The target was a protein from Rhodocyclales bacteria that contains a spore coat protein U/FanG domain.

Its sequence was: MRKPIRTLSGILALALSLTNAHAASTSTSFQVTATVGTACTVSAANLDYGTYNPLALLPTSVTTTVTVQCTLLAAYTVGLSAGSGSGATVAVRKMTKGGDTLAYSLYQDAAHLLVWGDSIGTDTIAGVGTGLAVPHVVYGQIPALQNVNAGSYSDTIVVSVNY

The site was a largely hydrophobic patch, formed by L72 and L73 together with a strand, loop and strand running from A126 to P135. An 87-residue minibinder faced it with the side chains of its β-sheet.

We began from this design: MERVRLRFSDGDFVEVRIYGDRLPRREREAFARRLARFIRGSGRYVRAHVYFRSEDLAVVLGYDRRNRPAAFVLDRRDWEVLAAREA

Predicted complex (target, then binder):
């Protein structure tokens, strides 16, 4: 009988050689960090009422858009100044042509119930950043039956985003 | 902007506006209907604007009856709110 034990010892030595083939590993790590700051941008389209007819019985209503892009989840407010007209308020804004004035208003809503002003917590609008451009509609209205001189009236509104 | 208005059998409705994504109309309507049910189930919000950030993420602005916004980061696949913020 050939001694398969020597052949078995060779197989065992090969098996022990396979079990001794050990890949040791060692590891470490480093932290990667970044801070993403809060940021906002704002743009506004002009609001053009077109022709105001002082004899018309209905107000002249037009809309424009203020577009805000804030970083994701940033809370913000948007305020509209009273404008440049002498004696103007957010409740009664004034376009001017020389010494002449034409009263108008800017609202948060299509029903013209909520004045859009610049007092945070009172008459500003609130938003939360989406990381994308978010449109906010400005509802403009000129009250009917203002006896004003003909010509081109204008005003400048400062848009403020607080975040 | 795509606008979808959904009315419920009790006469209430939720308006959903969708921005940023070019989903087929059927998929936009199905999403808006599901969102309207979710918003209505909360009892707090009456209107929502949705901003699709990617195929997997949307940001939902829910508006209450006083027009106050809250933001929700929504996983579109699992319908899971990942983060939220009130204004």
């Amino acid at each position: 009988m050939r001694k398969p034990i020597r052949t078995l010892s060779g197989i065992l030595a090969l098996a022990l050689s396979l079990t001794n083939a050990h890949a040791a590993s060692t590891s470490t790590s480093f932290q990667v960090t970044a801070t993403v700051g809060t940021a906002c941008t704002v743009s506004a389209a002009n609001l053009d009422y077109g022709t105001y007819n002082p004899l018309a019985l209905l107000p002249t209503s037009v809309t424009t858009t203020v577009t805000v892009q804030c970083t994701l989840l940033a809370a913000y407010t948007v305020g509209l100044s009273a404008g440049s007209g002498s004696g103007a308020t957010v409740a009664v804004r004034k376009m001017t042509k020389g010494g002449d004035t034409l009263a108008y208003s800017l609202y948060q809503d299509a029903a013209h119930l909520l004045v859009w002003g610049d007092s945070i917590g009172t008459d500003t609008i609130a938003g939360v950043g989406t990381g994308l451009a978010v449109p906010h509609v400005v509802y403009g209205q000129i009250p009917a039956l203002q006896n004003v001189n003909a010509g081109s009236y204008s005003d400048t509104i400062v848009v403020s985003v607080n975040y | 902007m795509e606008r979808v208005r959904l009315r419920f059998s009790d006469g209430d409705f939720v308006e959903v506006r969708i921005y940023g994504d070019r989903l087929p109309r059927r998929e936009r309507e199905a999403f808006a209907r599901r969102l309207a049910r979710f918003i209505r189930g909360s009892g707090r919000y009456v209107r929502a604007h949705v901003y699709f950030r990617s195929e997997d993420l949307a940001v939902v602005l829910g508006y209450d009856r006083r027009n106050r916004p809250a933001a929700f980061v929504l996983d579109r696949r699992d319908w899971e709110v990942l983060a939220a913020r009130e204004a």

Every structure and outcome we will see was computed, and none was measured. Each mutant was made from the best design up to that point, which I will call the working design.

## Mutant 1

We started with R28→I in the binder's helix and F52→L in its third strand. R28 had no lasting contact with the target, and F52 only grazed target L132. The model said the pair weakened the interface greatly. It could not place the binder with confidence, and the old contacts offered little explanation.

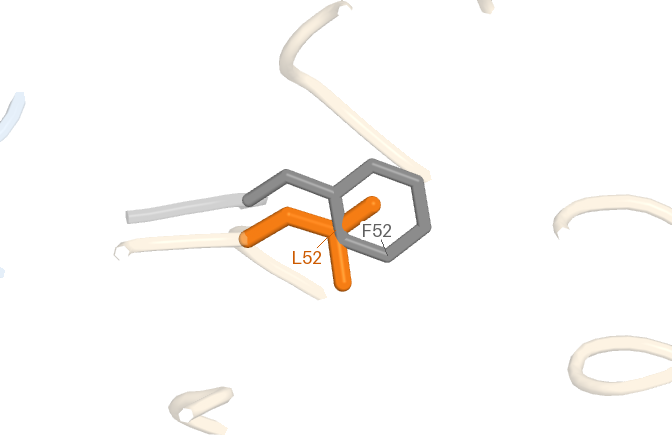
F52→L, with no target residue near enough to draw; close-ups show old side chains in gray, new ones in orange and target residues in blue. The close-ups each come from a single predicted structure, whose polar contacts are dashed; the description keeps to bonds found in a majority of the models.

## Mutant 2

A32→M enlarged a helix residue that did not engage the target. Per the model, binding moved downward relative to the working design. No reliable pose emerged. Methionine might have crowded the binder's own packing, but that was only a guess.

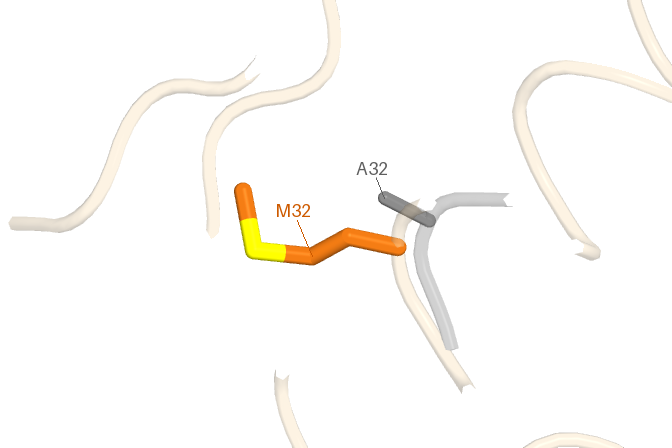
A32→M, with no target residue in range.

## Mutant 3

Here A32→M came with G20→N, in a binder loop. Neither old residue held a steady target contact. The pair left us with a predicted binder about as good as before.

N20 brushed target L132, while M32 stayed off the interface. Binder L57 picked up target L72, and binder P69 picked up V128. However, binder V59 and V73 let go of L72, and binder R85 lost its hydrogen bond to the backbone of target L73. Gains and losses may have cancelled, and we kept the starting design.

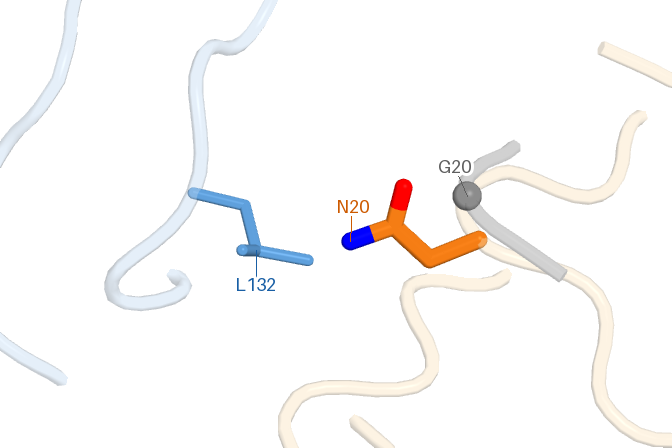
G20→N beside target L132.

## Mutant 4

I18→V shortened a side chain in the binder's second strand, and V46→R put a charge in its third. Neither position had engaged the target. With these changes, predicted affinity decreased sharply. The binder had no dependable placement, which might have reflected strain within its own fold.

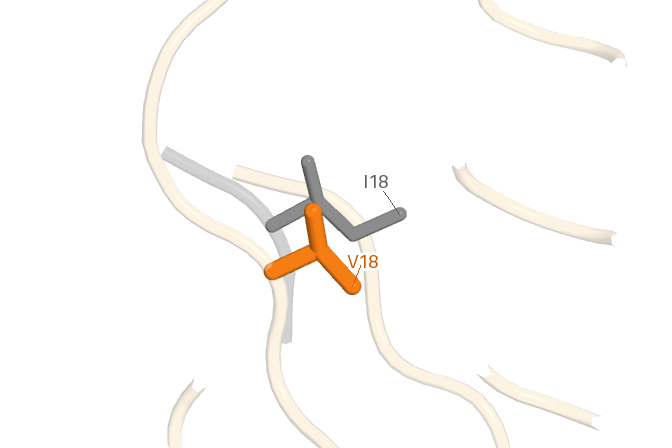
I18→V, with no target residue nearby.

## Mutant 5

Y51→T replaced a third-strand aromatic that lay against target T130 and V134. Incorporating it was predicted to reduce affinity severely, and the pose became uncertain. A tyrosine ring offers a broad, flat surface, and threonine was probably too short to cover the same ground.

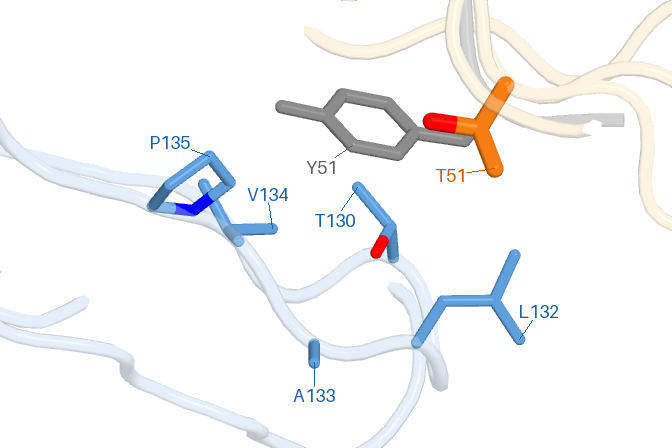
Y51→T overlaid on the earlier pose, with target T130 and L132 through P135.

## Mutant 6

Next came I18→V with G20→N, both at binder positions without stable target contacts. The model said they weakened the interface substantially, and it found no convincing pose. Since G20→N had been tolerated in mutant 3, suspicion fell on the shorter side chain at 18, though this did not isolate it.

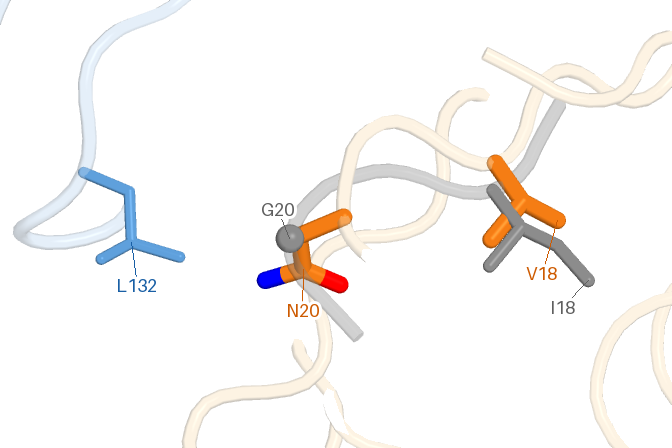
G20→N and I18→V, with target L132.

## Mutant 7

This mutant combined G20→N, V46→R and the third-strand change H49→E. None of the old residues touched the target consistently. Per the model, binding moved steeply downward. With no trustworthy pose, this mutant alone could not tell us which change was responsible.

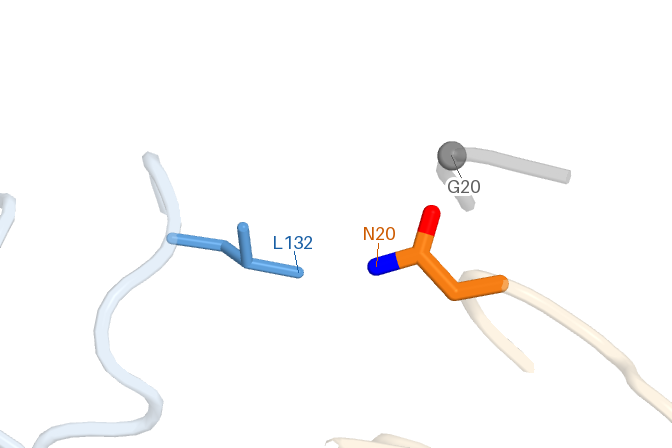
G20→N near target L132.

## Mutant 8

Now G20→N and H49→E were tried with V46 left in place, again replacing residues that had no regular target contact. They left the design a stronger predicted binder, and it became the working design.

N20 rested against target L132, E49 grazed V134, and binder P69 added V128. As in mutant 3, binder V59 and V73 released L72, and R85 lost its backbone hydrogen bond. Asparagine plausibly offered L132 a surface that glycine lacked, but the credit belonged to the pair. The comparison also singled out V46→R as the damaging addition in mutant 7.

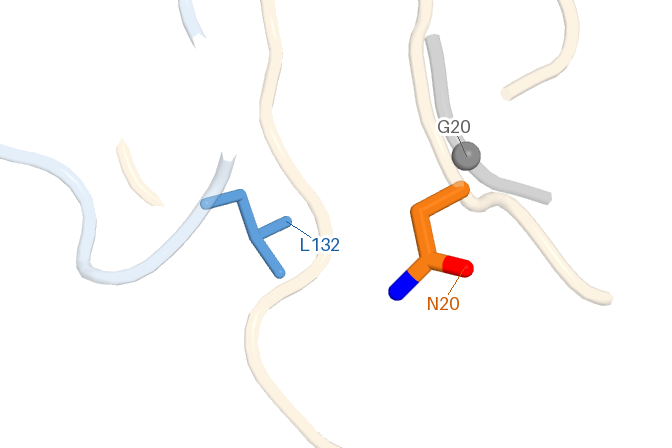
G20→N next to target L132.

## Mutant 9

P69→K changed a proline in the binder's fifth strand that sat against target A126, G127 and V128. In this case, expected affinity fell a long way, and no pose was well supported. A compact, rigid ring probably suited this flat stretch better than a long, flexible, charged chain.

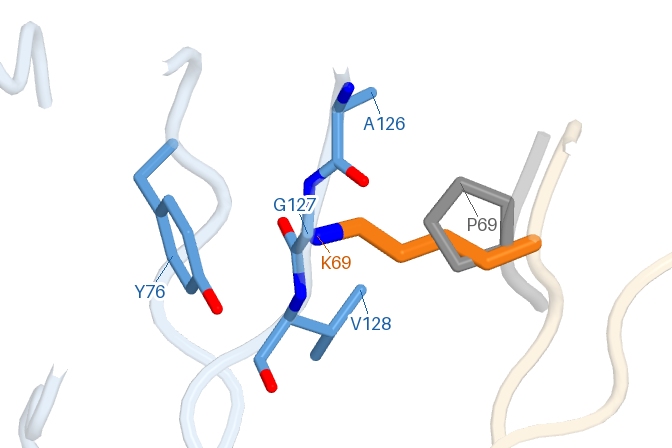
P69→K overlaid on the earlier pose, with target Y76, A126, G127 and V128.

## Mutant 10

L57→Q made a fourth-strand residue polar, where the leucine had only skimmed target L72. Incorporating it was predicted to boost affinity, so we carried it forward.

Q57 itself still only skimmed L72. The gain appeared at binder R53, which now lay against target L72 and L132 and hydrogen-bonded to the backbone of T130. Glutamine may have let the arginine settle, with its aliphatic stem on the leucines and its polar tip free to bond.

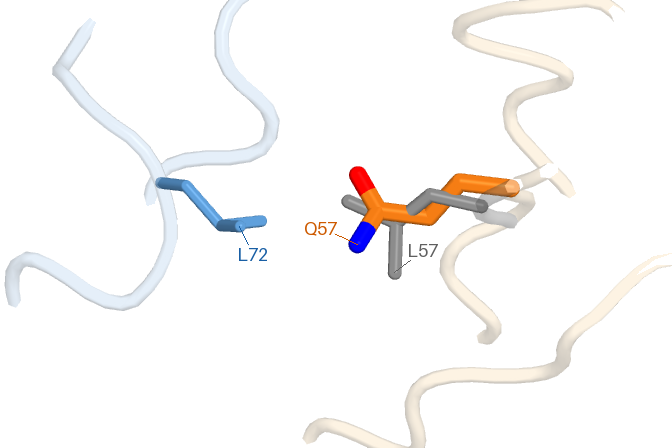
L57→Q beside target L72.

## Mutant 11

Y63→V removed an aromatic from the binder's fourth strand that made only glancing contact with target V134. The model said this weakened the interface greatly, and it settled on no clear pose. So light a contact hardly explained the result; perhaps the ring supported neighboring binder residues.

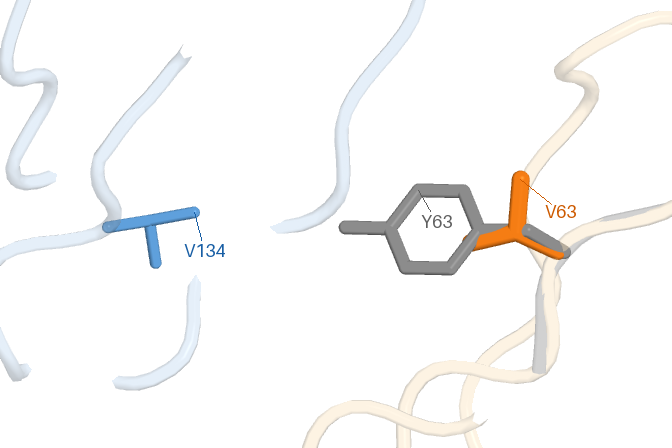
Y63→V overlaid on the earlier pose, with target V134.

## Mutant 12

I18→V, V46→R and F52→L returned together. Of the old residues, only F52 reached the target, lightly, at L132. Per the model, binding moved far downward, without a reliable pose. V46→R was already suspect, so we learned little about its companions.

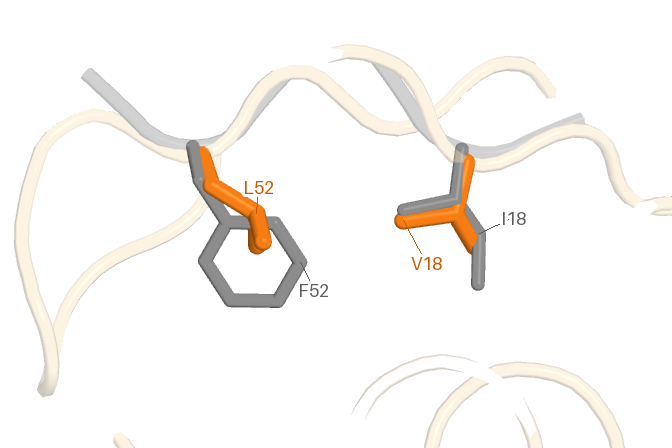
F52→L and I18→V overlaid on the earlier pose, with no target residue in range.

## Mutant 13

Y51→F, P69→S and A71→W all altered the binding face. Y51 had covered target T130, L132 and V134, P69 had met A126 through V128, and A71 had sat against V128. The changes left a much weaker predicted binder that could not be placed confidently. Tryptophan may have been too bulky for alanine's space, but losing the proline or the tyrosine hydroxyl could also have mattered.

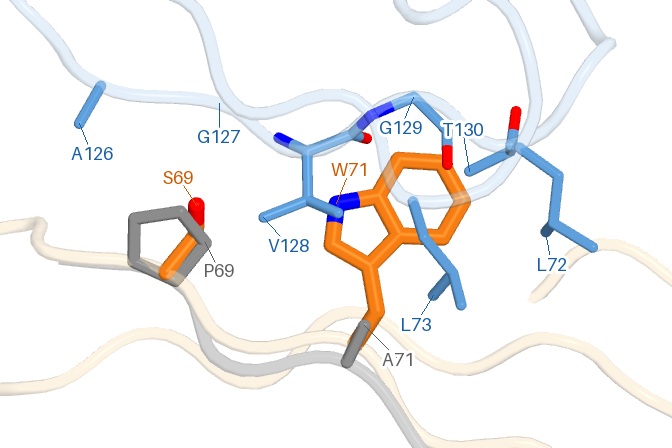
A71→W and P69→S overlaid on the earlier pose, with target L72, L73 and A126 through T130.

## Mutant 14

R28→I and S42→N changed helix residues that did not engage the target. With both in place, predicted affinity stayed about put. The new side chains also remained off the interface, which probably explained the tolerance. The working design was unchanged.

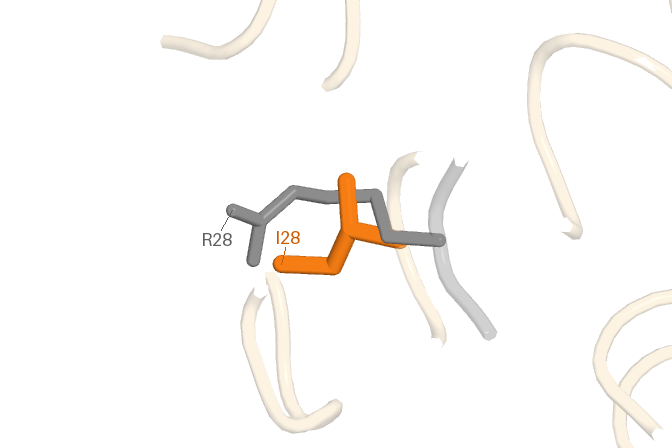
R28→I, with no target residue nearby.

## Mutant 15

V46→R was then tried alone, at a position still lacking steady target contact. Incorporating it was predicted to reduce affinity drastically, and the pose was again uncertain. This agreed with every earlier mutant that carried it. Valine favors strands and packs well, so a long, charged replacement may have unsettled the binder's sheet.

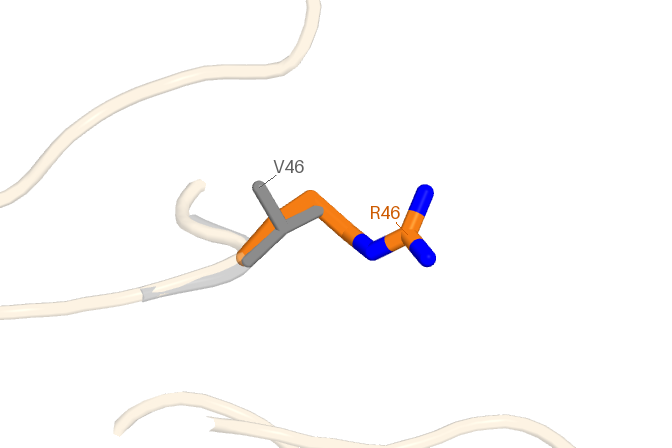
V46→R overlaid on the earlier pose, with no target residue in range.

## Mutant 16

D21→E in a loop and L82→V in the sixth strand joined F52→L. Only F52 had met the target, grazing L132. The model said the combination strengthened the interface greatly, and it became the working design.

L52 still only grazed L132, and E21 and V82 made no lasting contact. Elsewhere, binder V73 regained target L72, while R85 lay against L73 and recovered its hydrogen bond to that backbone. The sheet may have seated itself better, though no single change could claim the effect. F52→L, present in mutants 1 and 12, was evidently acceptable in this company.

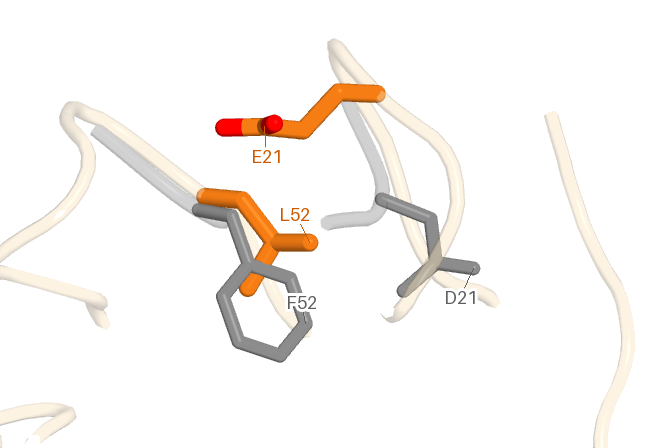
F52→L and D21→E, with no target residue nearby.

## Mutant 17

P69→E revisited the binder proline, which now rested on target A126 and G127. Per the model, binding moved downward.

E69 kept G127 and hydrogen-bonded to the backbone of V128, but gave up A126. Binder R85 reached target A75, and binder A87 reached A126 and G127. These additions did not compensate. As with lysine, a flexible, charged chain seemed a poor substitute for the snug ring.

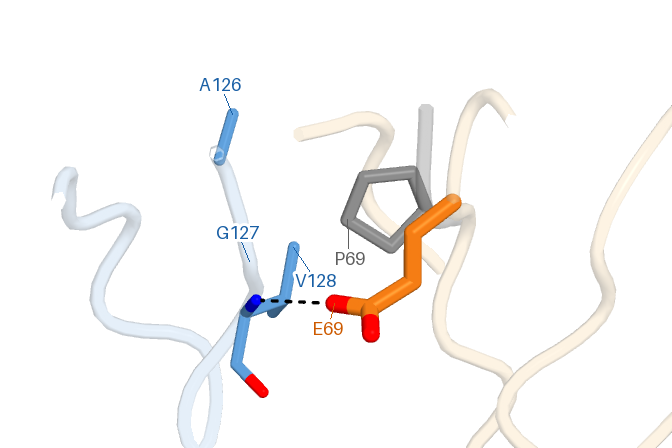
P69→E with target A126, G127 and V128.

## Mutant 18

R85→V shortened a sixth-strand residue that lay against target L73 and V128 and hydrogen-bonded to the L73 backbone. It left the design a far weaker predicted binder. Valine still touched both residues, but its side chain could not donate a hydrogen bond. That lost bond, perhaps along with arginine's reach, was the likely cause.

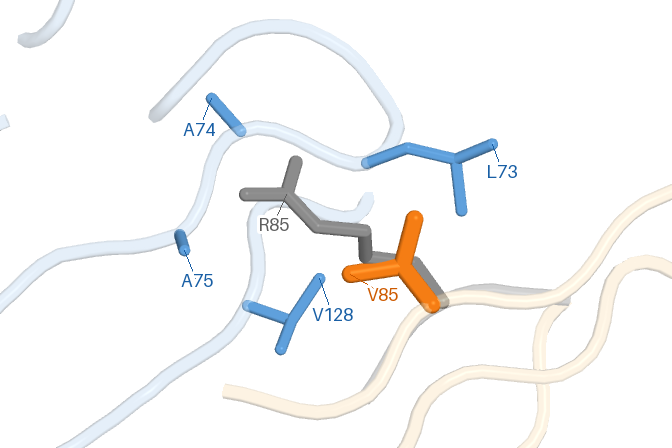
R85→V with target L73, A74, A75 and V128.

## What the target wanted

The best design was mutant 16, predicted to bind far better than the start, with a confidently modelled interface. It carried G20→N, D21→E, H49→E, F52→L, L57→Q and L82→V.

Its sequence was: MERVRLRFSDGDFVEVRIYNERLPRREREAFARRLARFIRGSGRYVRAEVYLRSEDQAVVLGYDRRNRPAAFVLDRRDWEVVAAREA

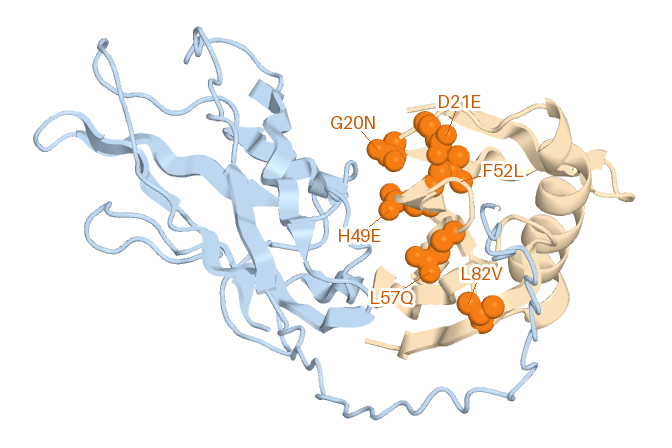
The whole final complex, with the target pale blue, the binder pale orange and side chains that differ from the start as orange spheres.

The predictions favored a sheet that covered the hydrophobic patch and also hydrogen-bonded to the target's backbone. On the binder, that meant a broad aromatic at 51 over T130, L132 and V134, and a compact proline at 69 on A126 and G127. Arginines supplied both packing and backbone bonds, R53 to T130 and R85 to L73. Polar glutamine was preferred to leucine at neighboring position 57.

The remaining contacts were never varied alone. Binder V59 and L61 met T130, small A71 met V128, and V73 met L72 and L73. Y19 rested on P135, and N20 on L132.

The predictions argued against shrinking Y51, Y63 or R85, and against a charged side chain at 46 or 69. I18→V and A71→W also deserved caution, although they appeared only in combinations. Above all, they favored keeping the close fit and the arginines' backbone bonds, which could respond to changes that scarcely touched the target.